Biochemist: The target is a bacterial TfoX C-terminal domain-containing protein, possibly a single domain of it: MKISDMRGLGPKSSERLSAVGIDTAEKLEEIGAVAAYRLLSDAFPDWVSPNALWGMQAALMEIDWRQLPRELKDQLLDELES

The binder is a nanobody, numbered sequentially along its chain, and starts as: EVQLVESGGGLVKPGGSLRLSCAASGFIFSGFSMAWFRQAPGKEREFVSKIFAAGRTYYADSVKGRFTISRDNAKNSLYLQMNSLRAEDTAVYYCARRRYYERRATYIWGQGTLVTVSS

What is the site like?

Structural biologist: It is mostly helical and rich in acids, including Glu29, Glu30, Asp42, Asp78 and Glu79, alongside basic Arg38 and nonpolar residues such as Val34, Met61 and Leu72. Every structure and binding effect here is computed, not measured.

Biochemist: Is the variant with F32H and Y100I predicted to bind more strongly?

Structural biologist: No, it is predicted to bind more weakly than the start, our reference. CDR1 receives a more polar ring and CDR3 loses an aromatic one. Neither design can be placed reliably on the target, so contacts offer no explanation.

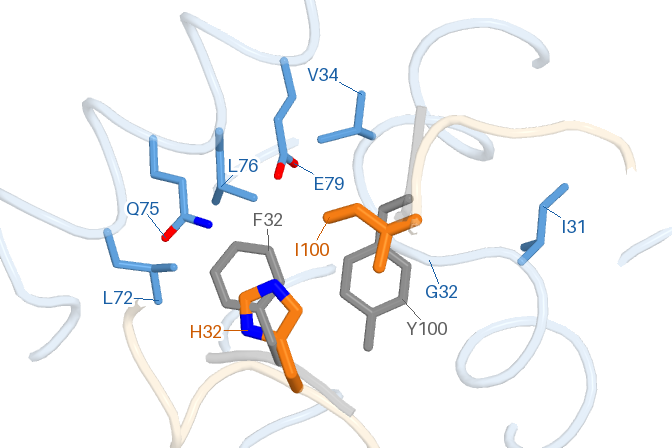
F32H and Y100I near target Val34, Leu72, Leu76 and Glu79, with old side chains gray, new ones orange and target residues blue. Throughout, dashed lines are the polar contacts of just the one model drawn; the text goes by what most predictions agree on, which may be fewer bonds.

Biochemist: Does F52K strengthen binding?

Structural biologist: No, predicted binding gets weaker. A flexible cation replaces a CDR2 ring, and the binder's position stays uncertain. Losing flat, nonpolar surface may be the cost.

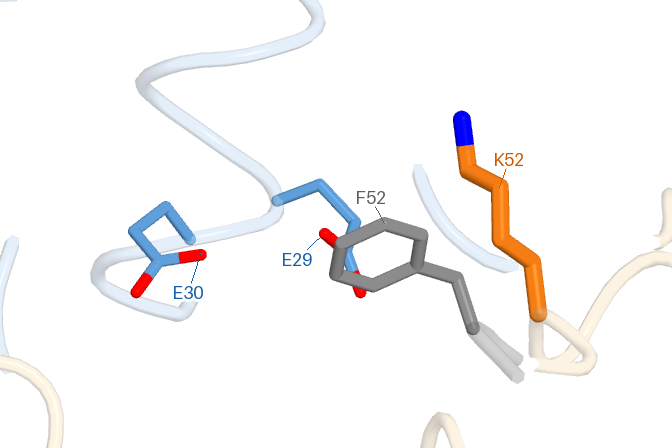
F52K beside target Glu29 and Glu30.

Biochemist: How does G26Q alter recognition?

Structural biologist: Modelled recognition is essentially unchanged. The new CDR1 glutamine finds no lasting partner on the target, and the start remains the reference.

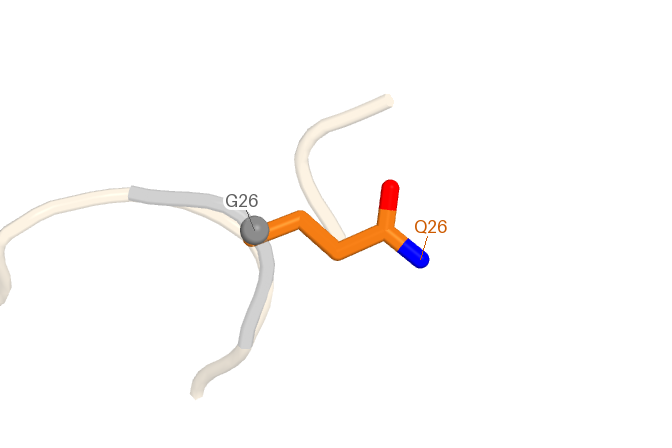
G26Q, with no target residue near enough to draw.

Biochemist: Should A54V be considered a gain-of-binding variant?

Structural biologist: No, it is expected to lose binding. Valine adds branched bulk to CDR2, but with no dependable placement before or after, the cause is unclear.

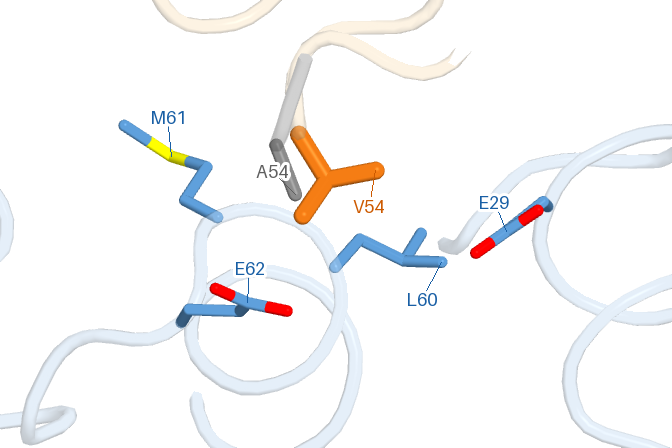
A54V near target Glu29, Leu60, Met61 and Glu62.

Biochemist: Is binding worse or better with Y101R?

Structural biologist: Far better in the prediction, and this becomes the reference. The complex, uncertain with tyrosine, now takes a definite shape. Arg101 in CDR3 rests against target Ser82 and hydrogen-bonds to its backbone. It also approaches the target's positive Arg38, but attraction to the surrounding acids plausibly outweighs that repulsion.

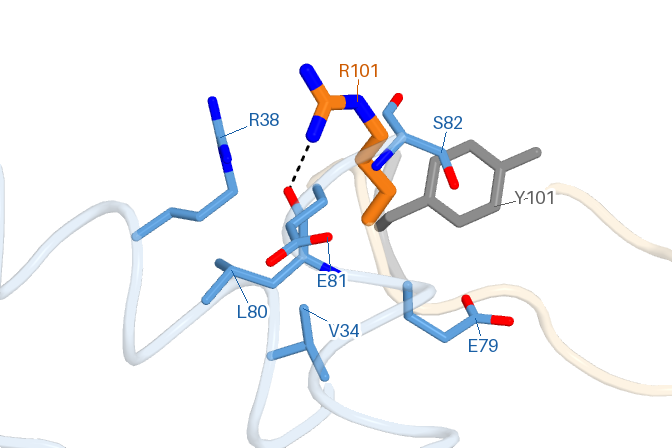
Y101R near target Arg38, Glu79 and Ser82.

Biochemist: What does K50L do to affinity?

Structural biologist: It sharply reduces predicted affinity. Lys50 in CDR2 forms a salt bridge with target Glu30. Leucine cannot pair with a carboxylate, and the binder loses its defined position, suggesting that this bridge is an anchor.

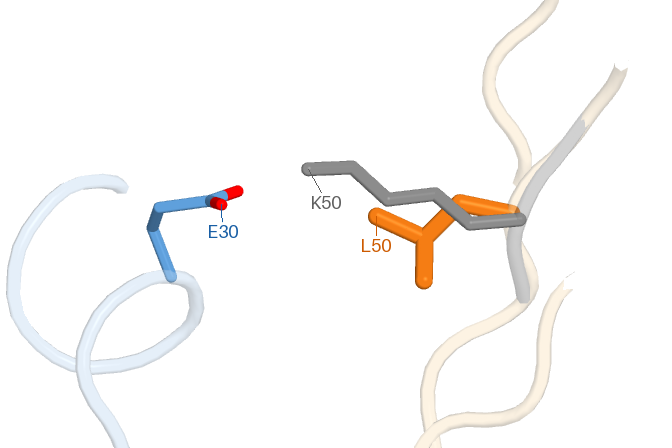
K50L, overlaid on the reference pose, beside target Glu30.

Biochemist: Is R56K predicted to bind more strongly?

Structural biologist: No, the prediction is weaker binding. Both side chains bridge from CDR2 to target Glu29, and binder Ala54 even gains contact with target Met61, so the contacts don't explain the loss. Perhaps arginine's longer reach and broad guanidinium group suit the glutamate better.

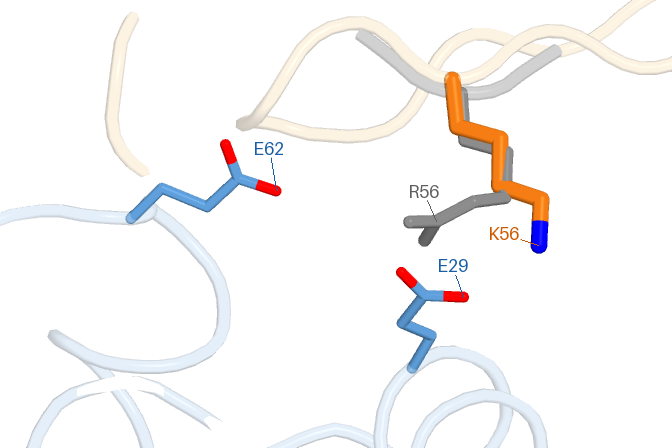
R56K near target Glu29 and Glu62.

Biochemist: Does Y100F strengthen binding?

Structural biologist: No, computed binding gets much weaker. Binder Tyr100 lies against target Gly32 and Val34, while its backbone hydrogen-bonds to Glu79 and the backbone of Ala35. Phenylalanine instead sits against target Ile31, Val34 and Ala35, with a backbone bond to Arg38. New contacts elsewhere, including a salt bridge from binder Arg103 to target Asp42, don't compensate. Removing the hydroxyl seems to reseat CDR3, though why that costs so much is unclear.

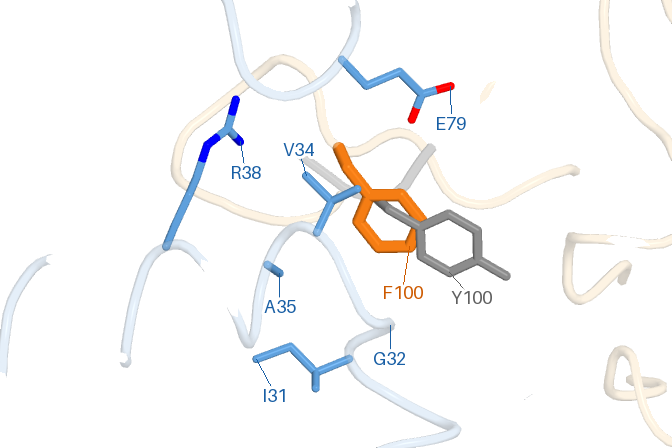
Y100F among target Ile31, Gly32, Val34, Ala35, Arg38 and Glu79.

Biochemist: How does R99S alter recognition?

Structural biologist: Predicted recognition improves greatly, and R99S joins Y101R in the reference. Either residue only grazes target Glu79, so the benefit looks indirect. Binder Phe32 now meets target Leu76, and binder Arg98 hydrogen-bonds to the backbone of target Ile31. Binder Tyr100 trades its bond to target Ala35 for packing, while binder Arg101 no longer crowds target Arg38. A small residue may let this arginine-rich CDR3 settle better.

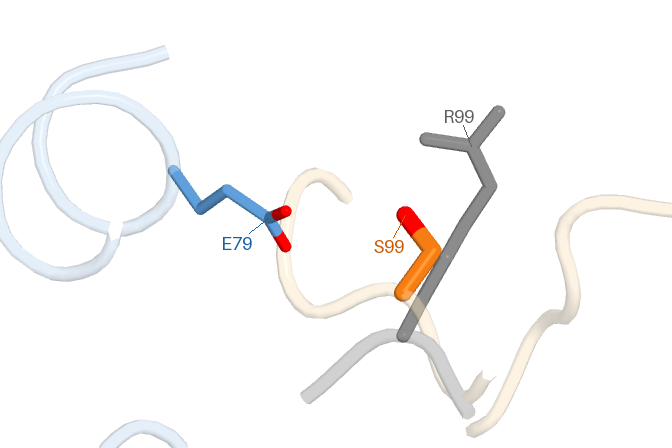
R99S beside target Glu79.

Biochemist: Should R56H with R97A count as a gain of binding?

Structural biologist: No, a large loss is predicted. Binder Arg56 lies against target Glu29 and pairs with its charge, while Arg97 in CDR3 bridges to target Glu79. Without those arginines, the variant has no reliable placement. Either substitution, or both, could be responsible.

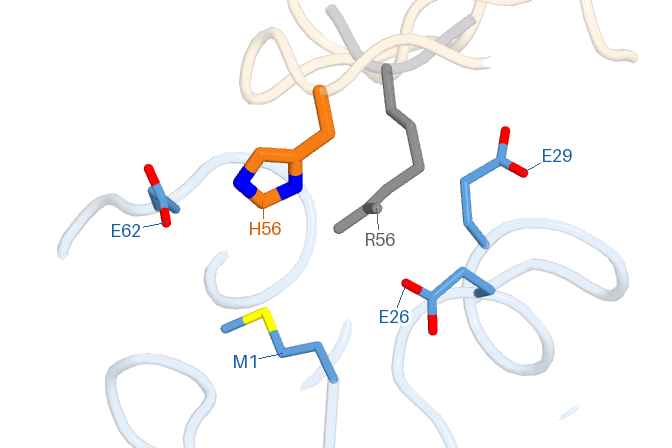
R56H near target Glu26, Glu29 and Glu62.

Biochemist: Is binding worse or better with R56I?

Structural biologist: Much worse, as modelled. Isoleucine merely brushes target Glu29, giving up the salt bridge and close packing. Taken with the lysine variant, this suggests that both charge and shape matter here.

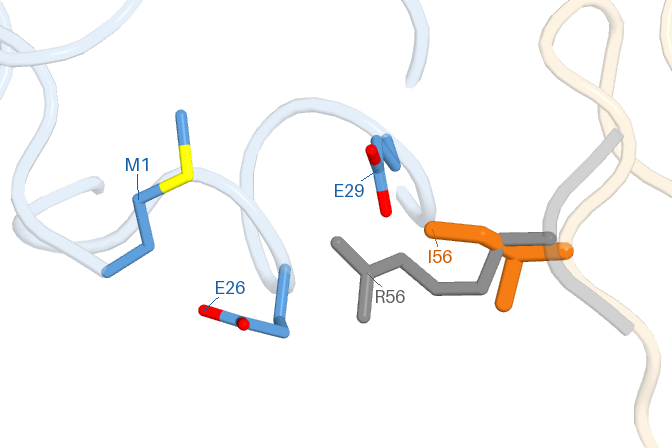
R56I near target Met1, Glu26 and Glu29.

Biochemist: What does R98T do to affinity?

Structural biologist: It reduces expected affinity. Binder Arg98 hydrogen-bonds to the backbone of target Ile31, whereas threonine, probably too short for that, only skims target Glu79. Binder Ala53 also loses its contact with target Met61.

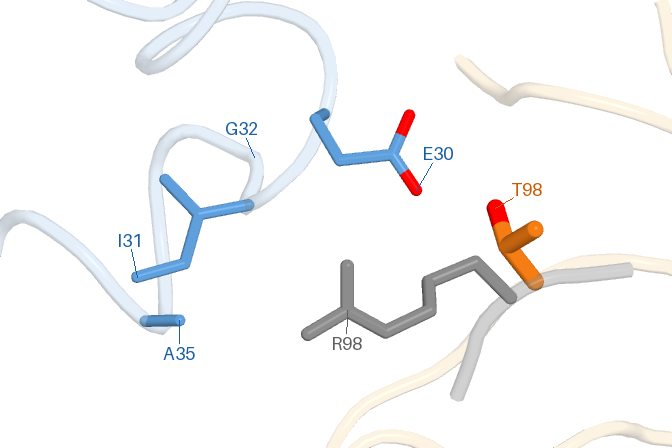
R98T near target Glu30, Ile31, Gly32 and Ala35.

Biochemist: Is the variant with I28H and F52R predicted to bind more strongly?

Structural biologist: No, its predicted binding is far weaker. Ile28 in CDR1 nestles against target Glu71 and Leu72, its backbone bonding to Gln75, and binder Phe52 covers target Glu29 and Glu30. The variant finds no settled arrangement. Lost nonpolar packing is a plausible cause, consistent with F52K, but the two effects can't be separated.

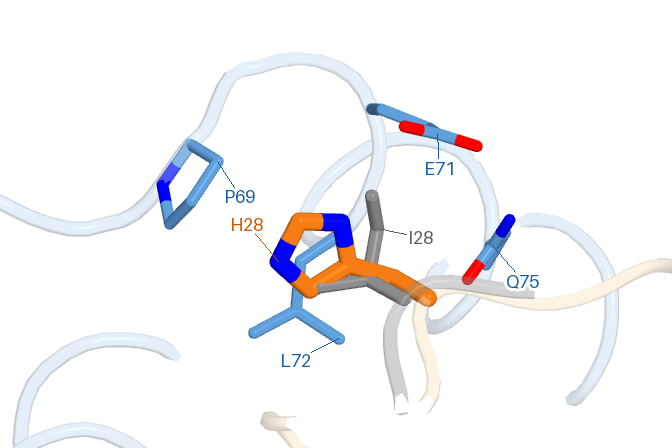
I28H near target Pro69, Glu71, Leu72 and Gln75.

Biochemist: Does S30F strengthen binding?

Structural biologist: No, computed binding stays about the same, so the reference keeps serine. This CDR1 serine hardly reaches target Met61, while phenylalanine lies against both Met61 and Pro69. Added contact evidently doesn't guarantee a gain.

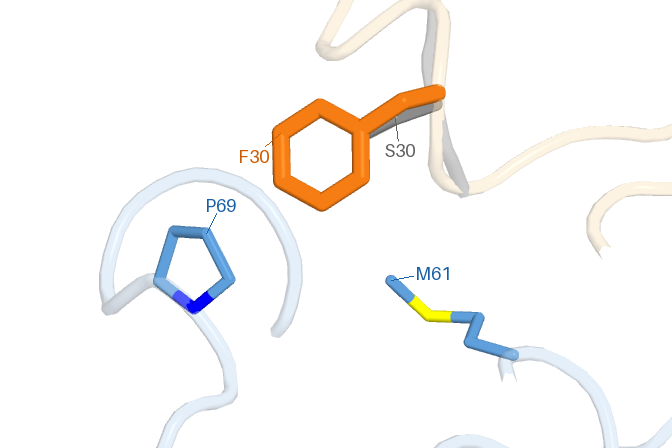
S30F beside target Met61 and Pro69.

Biochemist: How do S33A and A53P together alter recognition?

Structural biologist: Modelled recognition improves, and both enter the reference. Position 33 in CDR1 has no persistent target contact either way, and Pro53 in CDR2 touches target Met61 as alanine does. Elsewhere, binder Arg101 gains a salt bridge with target Glu79. Proline may stiffen its loop in a useful shape, but neither substitution can be credited alone.

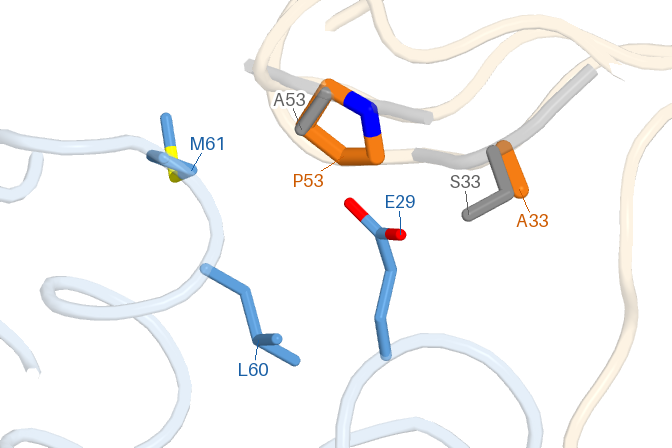
S33A and A53P with target Glu29, Leu60 and Met61.

Biochemist: Should Y100R with R103D be considered a gain-of-binding variant?

Structural biologist: No, predicted binding falls steeply. Binder residue 100 leaves target Gly32, Val34 and Ala35 for Glu30 and Ile31. Binder Arg103 leans on target Arg38 despite their like charges and bridges to Asp42, whereas aspartate only grazes Ile31. Binder Arg98 gains a salt bridge to target Glu30, but binder Arg101 loses one to target Asp78. Removing the ring and reversing a charge near an acidic surface could each contribute.

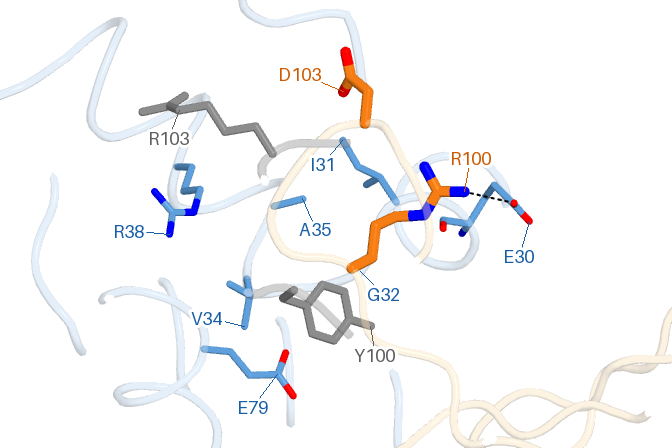
Y100R and R103D near target Glu30, Ile31, Val34 and Arg38.

Biochemist: Which design comes out best overall?

Structural biologist: The one carrying S33A, A53P, R99S and Y101R, which has a well-defined modelled interface and is predicted to bind far better than the start: EVQLVESGGGLVKPGGSLRLSCAASGFIFSGFAMAWFRQAPGKEREFVSKIFPAGRTYYADSVKGRFTISRDNAKNSLYLQMNSLRAEDTAVYYCARRSYRERRATYIWGQGTLVTVSS

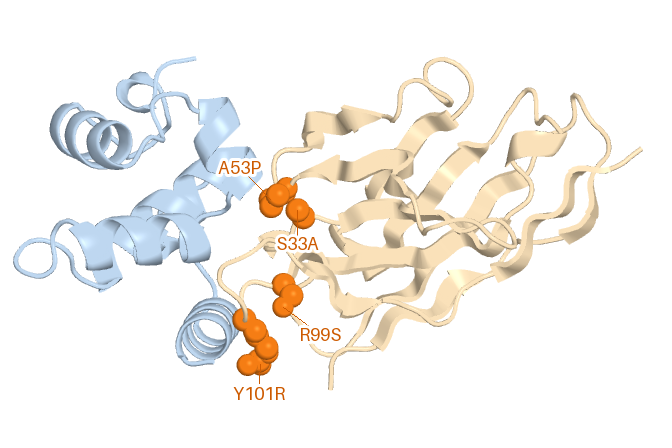
The final complex, with the target pale blue, the binder pale orange and side chains that differ from the start as orange spheres.

Biochemist: So what does this target want from a binder?

Structural biologist: The predictions favor positive side chains placed against particular target acids: Lys50 against Glu30, Arg56 against Glu29, Arg97 against Glu79, Arg101 against Asp78 and Glu79, and Arg103 against Asp42. Single substitutions support binder positions 50, 56 and 101, as well as Arg98, which reaches the target backbone. The evidence for 97 and 103 comes only from paired substitutions.

They also favor packing by binder Phe52 and Tyr100 and, less certainly, by Ile28 and Phe32 around target Leu72. Small Ser99 and the Ala33 and Pro53 pair appear to help indirectly.

They disfavor nonpolar residues at 50 or 56, and even the conservative R56K and Y100F. Indiscriminate positive charge fares poorly too: despite the acidic site, phenylalanine outperforms lysine at 52, and serine outperforms arginine at 99.